# Side-chain replacements in a nanobody against an anti-sigma factor antagonist

The target was a bacterial anti-sigma factor antagonist: MELRTTLNDTEMTIALSGELNTLTSPKLAAEIAAHIERINSLIMDFKECDYVSSAGIRVLLSTFKTLKKKQGNMQLINIGENFKEVLDATGLDAVFGLI

The starting nanobody, numbered sequentially along its chain, was: QVQLVESGGGLVQPGGSLRLSCAASGFDFSKYGMNWVRQPPGKGLEWVSGIDRIGFLETYADSVEGRFTIIRDNDKKMVYLQMTSLKTEDTAVYYCAKDKAPFFEFYLPEGGIYSEGQGTQVTVSS

Here is the predicted structure of the unmutated complex.
């Protein structure tokens, strides 16, 4: 899995390429942890990442809570059909503000 | 009216196992995340575990991860907590709790937990 990080002031964008699963989720968590204290906005780009396991969702939820606590935001963009189906089935689309 | 009925508690020795059950009624069970919380003697409520409405995501407090497993059965409207490798610090009244909204609201700072039953006592002692 590849992560491409762009920082612009307090806004971070992470583009994911590959699968977000139990083996790859720690890499994402570490990248977020390295910047979380100095950002207010995180954009997660899933254009090249349509598989997200429960381990991956756990990282996203933890990050969402951290940003919300400091009155920041997290946005998921370019969500593919497989990931969208999981979000819909769990109700997490409402949590992440996608509906 | 929401009802949550916990059972399966008891006295066990350290290293033992128990399975707690929670029977739910009075709401659309399949639309809500469910949680286990506990109250140790003389302390406030401590969140233990949560599960989303379809069982895709299971979450645990650090103190119980690897030892406890949360399970739900939407057809039977049941939530379970399989506890293994029990420690004396696991001694508490355990409550099943429904999320406040029809999604995994426990993860939101203001979401909170809507309802608790009467609880079931777990005592871990030599």
């Amino acid at each position: 899995m590849e992560l491409r990080t762009t920082l612009n002031d307090t806004e971070m964008t992470i583009a994911l390429s590959g699968e977000l699963n139990t083996l790859t989720s720690p890499k994402l968590a570490a990248e977020i942890a390295a910047h979380i204290e100095r950002i207010n906005s995180l954009i997660m780009d899933f254009k090249e990442c349509d598989y997200v396991s429960s381990a991956g969702i756990r990282v996203l939820l933890s990050t969402f809570k951290t940003l919300k606590k400091k009155q920041g935001n997290m946005q998921l963009i370019n969500i593919g059909e497989n990931f969208k189906e999981v979000l819909d089935a769990t109700g997490l689309d409402a949590v992440f503000g996608l509906i | 009216q929401v009802q949550l009925v916990e059972s399966g508690g008891g006295l066990v020795q350290p290293g033992g196992s128990l399975r707690l059950s929670c029977a739910a009624s009075g709401f659309d069970f399949s639309k809500y995340g469910m949680n286990w919380v506990r109250q140790p003697p003389g302390k406030g409520l401590e969140w233990v575990s949560g599960i989303d409405r379809i069982g895709f995501l299971e979450t645990y407090a650090d103190s119980v991860e690897g030892r406890f497993t949360i399970i739900r059965d939407n057809d039977k409207k049941m939530v379970y907590l399989q506890m293994t490798s029990l420690k004396t610090e696991d001694t508490a009244v355990y409550y099943c709790a429904k999320d406040k909204a029809p999604f995994f609201e426990f993860y939101l700072p203001e979401g909170g937990i809507y309802s608790e039953g009467q609880g079931t006592q777990v005592t871990v002692s030599s």

Every structure and binding outcome described here was predicted by computation rather than measured.

## I54G and L57Q

The first variant replaced binder I54, which touched target A89, and binder L57, which lay against target S54 and R58. Predicted affinity fell, and the starting sequence remained the working design. No reliable binding pose emerged, perhaps because both replacements removed hydrophobic surface.

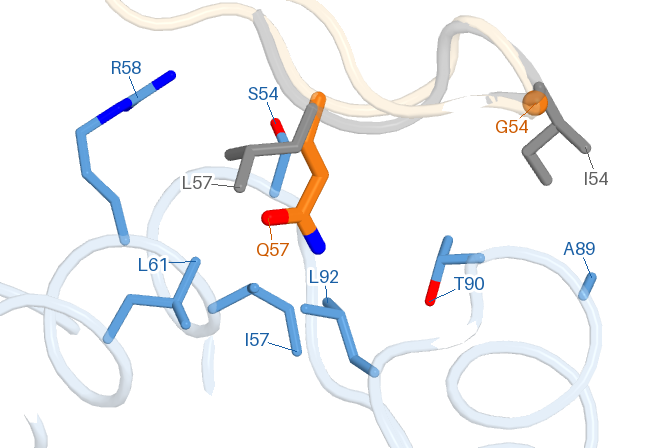
I54G and L57Q on the earlier pose, with old side chains gray, new ones orange and target residues, including S54, R58 and A89, blue. Only one of the repeated predictions is pictured each time, with dashes for its possible hydrogen bonds; some don't hold up in repeat predictions, and the text doesn't count them.

## R53L

Binder R53 hydrogen-bonded to the backbone of target D88 and A89 and touched T90. Leucine was predicted to impair binding. The variant could not be placed reliably, suggesting that the starting interface depended on bonds that leucine's side chain cannot make.

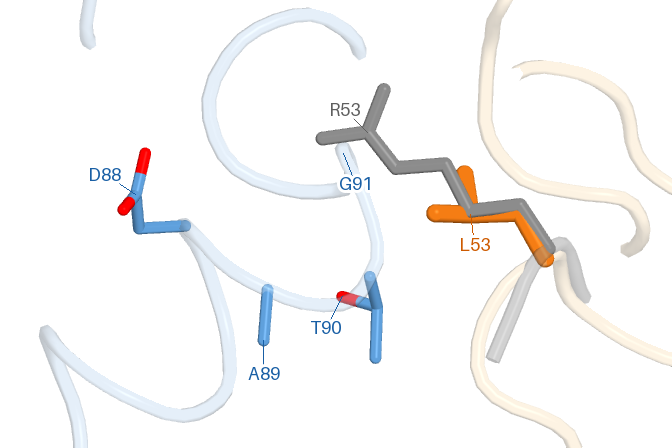
R53L on the earlier pose, beside target D88, A89 and T90.

## E58Y and F106W

Binder E58 made a backbone hydrogen bond to target R58, while binder F106 grazed target K65. The pair of replacements was expected to hurt. With the pose uncertain, lost charge and added bulk were both possible causes.

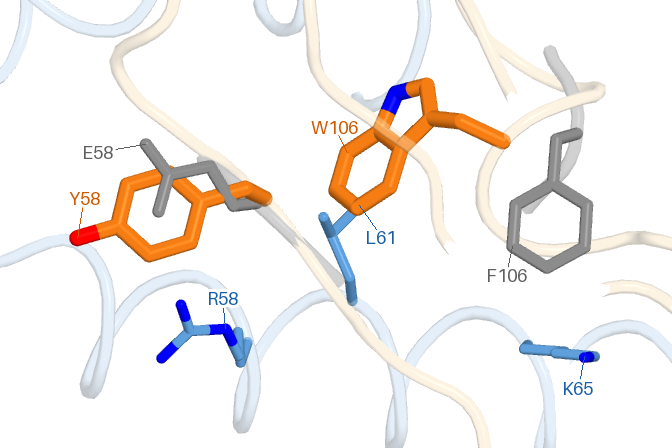
E58Y and F106W with target R58, L61 and K65.

## D52E and F106Y

This variant lengthened binder D52, which rested on target T90, and added a hydroxyl to binder F106, near target K65. Predicted affinity decreased. Both replacements were conservative, and there was no dependable pose to explain the loss.

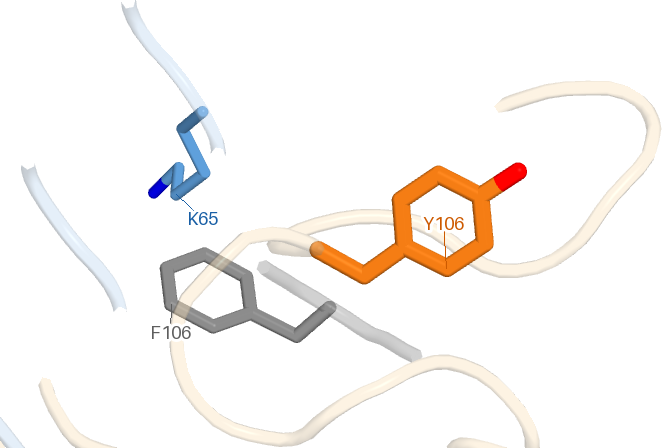
F106Y on the earlier pose, near target K65.

## R53L and F56M

R53L was combined with a replacement of binder F56, whose ring contacted target S53, S54, V86 and T90. Together they were predicted to impair binding, and the pose was unresolved. Because R53L alone had also lowered predicted affinity, methionine's effect was unclear.

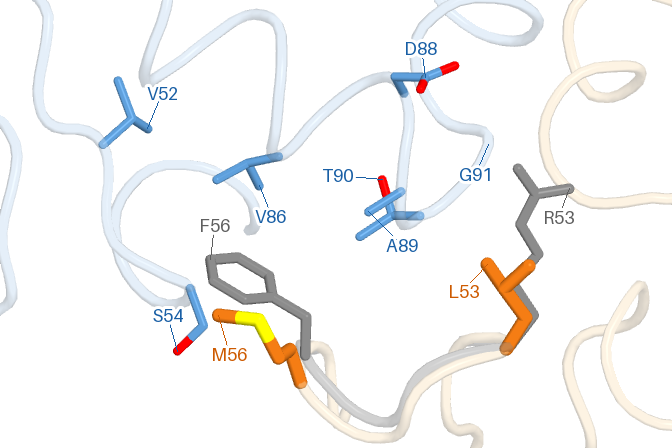
R53L and F56M on the earlier pose, near target S54, V86, D88 and T90.

## R53S and Y107Q

Serine replaced binder R53, the partner of target D88 and A89, and glutamine replaced binder Y107, which leaned on target K65. Predicted affinity fell. No trustworthy pose was found, though the shorter side chains may have failed to reach those partners.

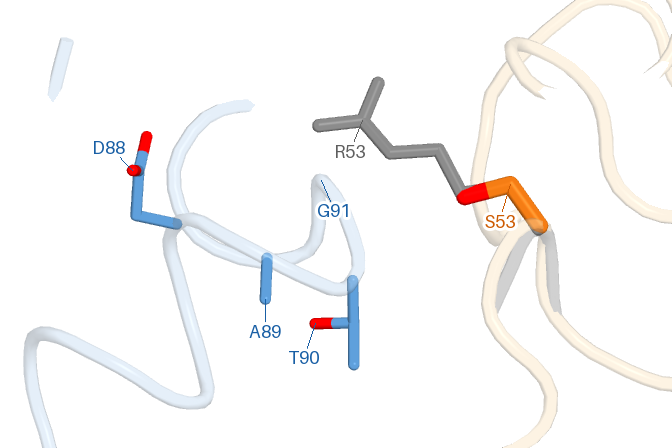
R53S on the earlier pose, beside target D88, A89 and T90.

## L57E and Y107Q

Here binder L57, against target S54 and R58, became glutamate, while Y107Q again removed the ring beside target K65. The combination was expected to hurt and gave no convincing pose. Any attraction to target R58 apparently did not make up for the lost packing.

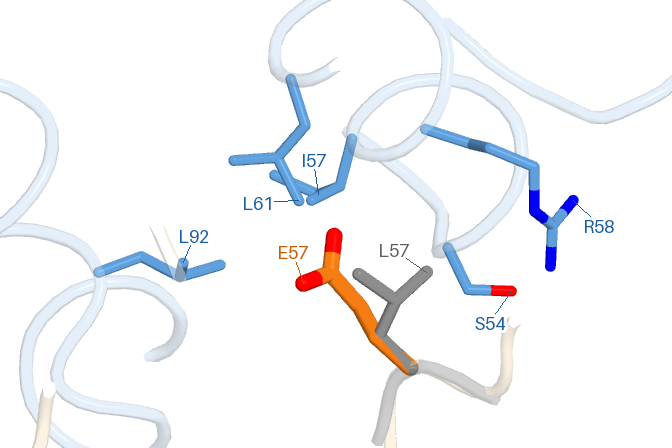
L57E on the earlier pose, near target S54, I57 and R58.

## G33F

Binder G33, which lacked a side chain, had no consistent contact with the target. With phenylalanine there, predicted affinity rose, and G33F entered the working design.

The new ring lay on target T90 and G91. Elsewhere, binder E58 gained a salt bridge to target R58, binder F106 reached target F64, and binder P102 took over from F103 against target G91. Glycine leaves its backbone exposed, so target G91 probably offered a surface that a flat ring could cover.

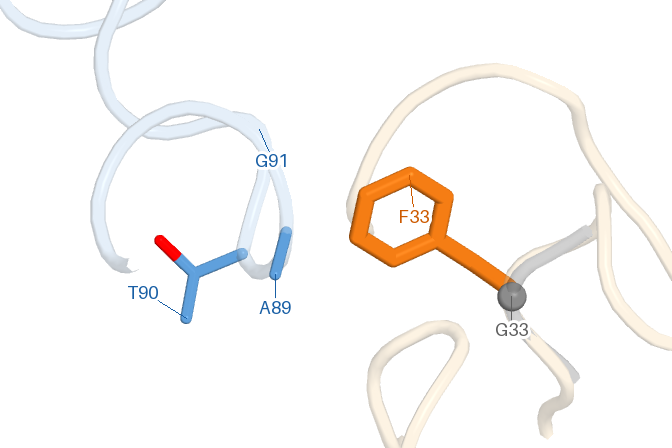
G33F with the old binder overlaid on the new pose, beside target A89, T90 and G91.

## F56N

Asparagine replaced binder F56, which spanned target S53, S54, V86 and T90. Predicted affinity fell sharply, leaving no reliable pose. A small polar amide probably could not substitute for a broad ring over this partly hydrophobic patch.

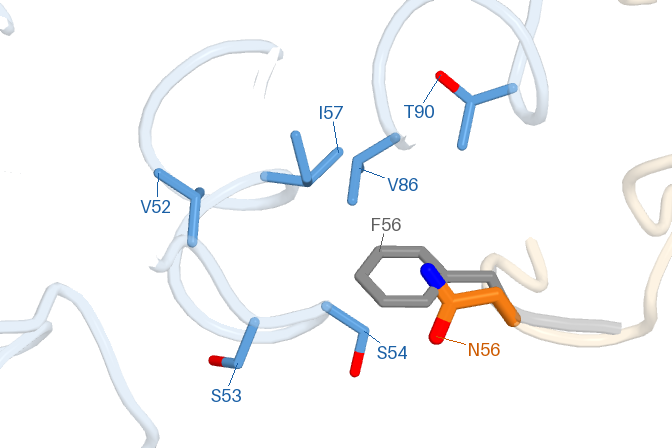
F56N on the earlier pose, near target S53, S54, V86 and T90.

## D52I and L57I

In the working design, binder D52 touched target T90, and binder L57 touched target I57, R58 and T90. Isoleucine at both positions was predicted to impair binding severely. The pose was uncertain; losing aspartate's polar group may have mattered, but the variant did not separate the two replacements.

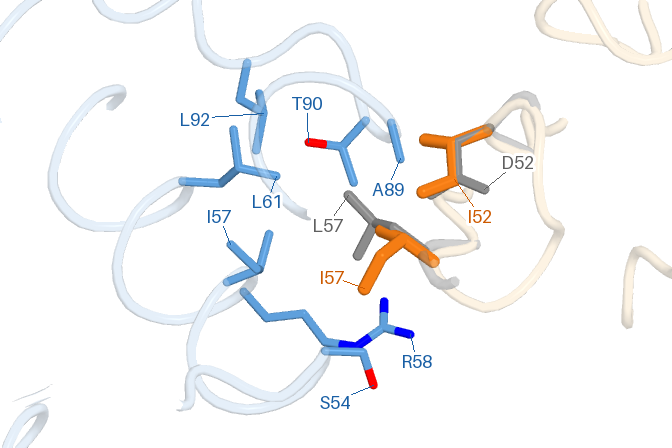
D52I and L57I on the earlier pose, near target I57, R58 and T90.

## D52W and F104Y

Binder D52, next to target T90, became tryptophan, and binder F104, against target L61, L92 and V95, became tyrosine. Predicted affinity decreased greatly, and no credible pose emerged. Tryptophan may have crowded the interface, or tyrosine's hydroxyl may have been poorly suited to its hydrophobic surroundings.

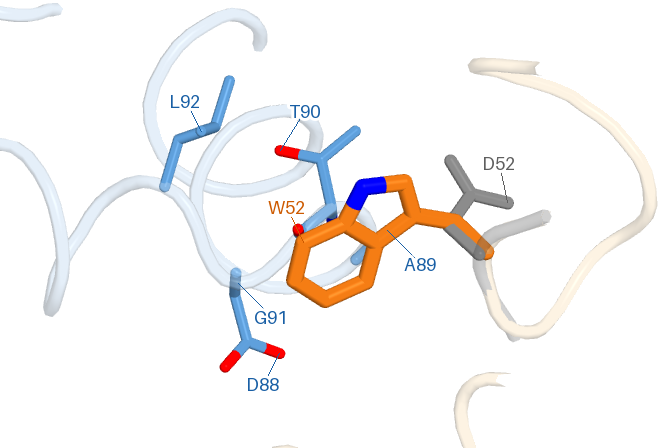
D52W on the earlier pose, near target A89, T90 and G91.

## L57I and P102G

This variant replaced binder L57, against target I57, R58 and T90, and binder P102, against target G91. Predicted affinity increased greatly, and both replacements joined G33F in the working design.

Binder I57 contacted target S54, I57, R58 and L61, while binder G102 only brushed target V95. Binder F33 exchanged target T90 for L92 and V95, and binder R53 gained a backbone-to-backbone hydrogen bond with target T90. Binder E58 lost its backbone bond to target R58, and binder F104 left target L61.

Removing the rigid proline may have let F33 settle onto more hydrophobic surface, and isoleucine's branching may have suited the target helix. Neither replacement could be credited alone.

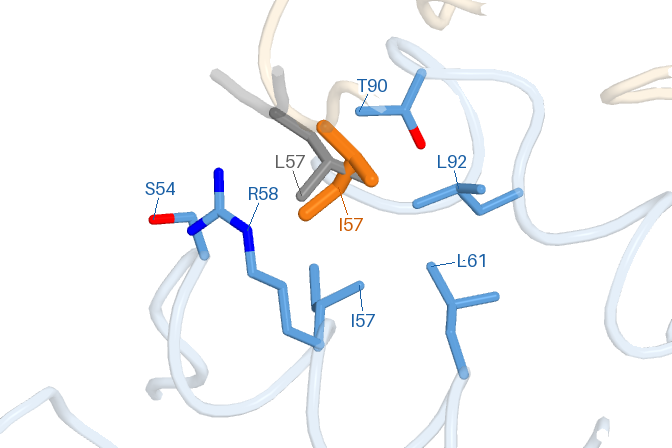
L57I with target S54, I57, R58 and L61.

## R53Q and I54M

Binder R53 now hydrogen-bonded to target D88 and T90 and lay along A89 to G91, while binder I54 touched target A89 and T90. Replacing both was expected to hurt badly. The pose was unresolved; glutamine's polar amide or methionine's flexibility may have fitted this stretch poorly.

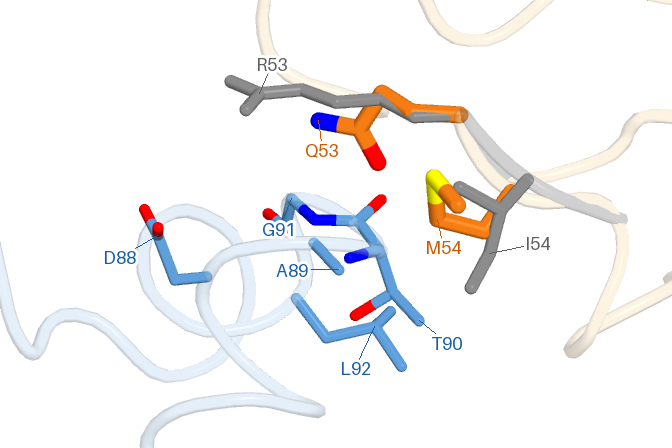
R53Q and I54M on the earlier pose, beside target D88, A89 and T90.

## F33S and F56H

Binder F33 covered target G91, L92 and V95, and binder F56 covered target S53, S54, I57, V86 and T90. With serine and histidine in their places, predicted affinity fell steeply. The nanobody had no dependable placement, plausibly because two hydrophobic anchors had become smaller and more polar.

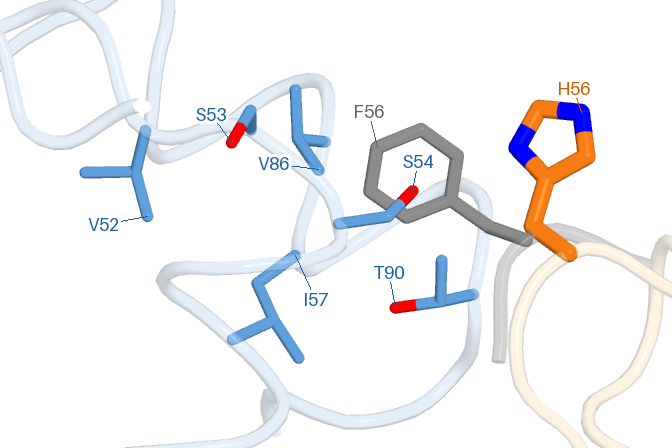
F56H with target S53, S54, I57, V86 and T90.

## F103G

Binder F103 rested against target L92. Removing its ring was predicted to impair binding greatly. G103 made no lasting contact, and although binder F33 regained target T90, binder R53 lost target G91 and binder F106 lost a backbone hydrogen bond to target K68. Lost packing probably contributed, and consecutive glycines may have left the loop too flexible.

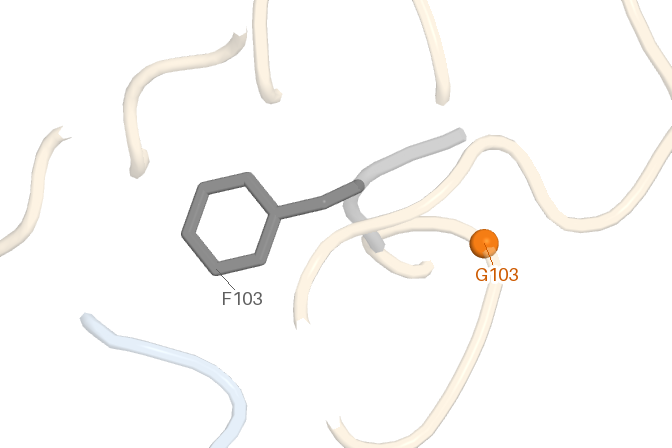
F103G with the old binder overlaid on the new pose and no target residue close enough to draw.

## R53L and E58D

Leucine replaced binder R53, which lay along target D88 to G91, and aspartate replaced binder E58, which formed a salt bridge with target R58. The pair was predicted to improve binding and was carried forward.

Binder L53 gave up target D88 and A89 but kept the backbone bond to T90 and the packing against T90 and G91. Binder D58 retained the salt bridge and restored the backbone hydrogen bond to target R58. R53L had lowered predicted affinity in the starting design, so either the remodelled interface depended less on arginine or the shorter acid compensated for its loss.

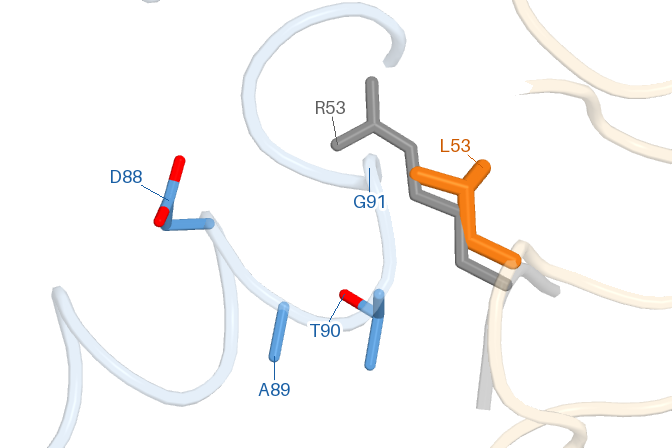
R53L with target D88, A89, T90 and G91.

## The final design

The best design carried G33F, R53L, L57I, E58D and P102G: QVQLVESGGGLVQPGGSLRLSCAASGFDFSKYFMNWVRQPPGKGLEWVSGIDLIGFIDTYADSVEGRFTIIRDNDKKMVYLQMTSLKTEDTAVYYCAKDKAGFFEFYLPEGGIYSEGQGTQVTVSS

Its predicted affinity was far higher than that of the starting nanobody, with moderate confidence in the modelled interface.

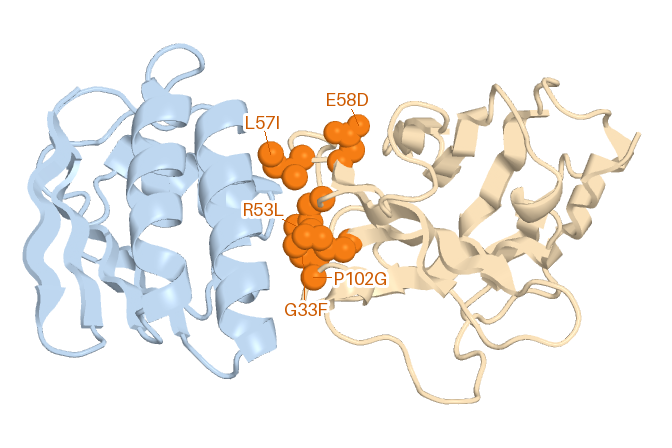
The final complex, with the target pale blue, the binder pale orange and side chains that differ from the start as orange spheres.

## What this target wants from a binder

The predictions favored aromatic rings at three binder positions: F33 over target G91, L92 and V95, F56 across target S53, S54, I57, V86 and T90, and F103 against target L92. Single replacements supported each.

Paired replacements gave less direct support for a branched hydrophobic residue at binder 57, glycine at binder 102 and an acid at binder 58 facing target R58. Binder D52, L53 and I54 gathered around target T90, with leucine at 53 favored only in the later setting. Binder E105 formed a salt bridge with target K65, and binder F106 touched target F64 and K65, though neither position was tested alone.

The predictions argued against trading the key rings for small or polar residues and, less certainly, against replacing binder D52 or I54 or placing a polar side chain at binder 57.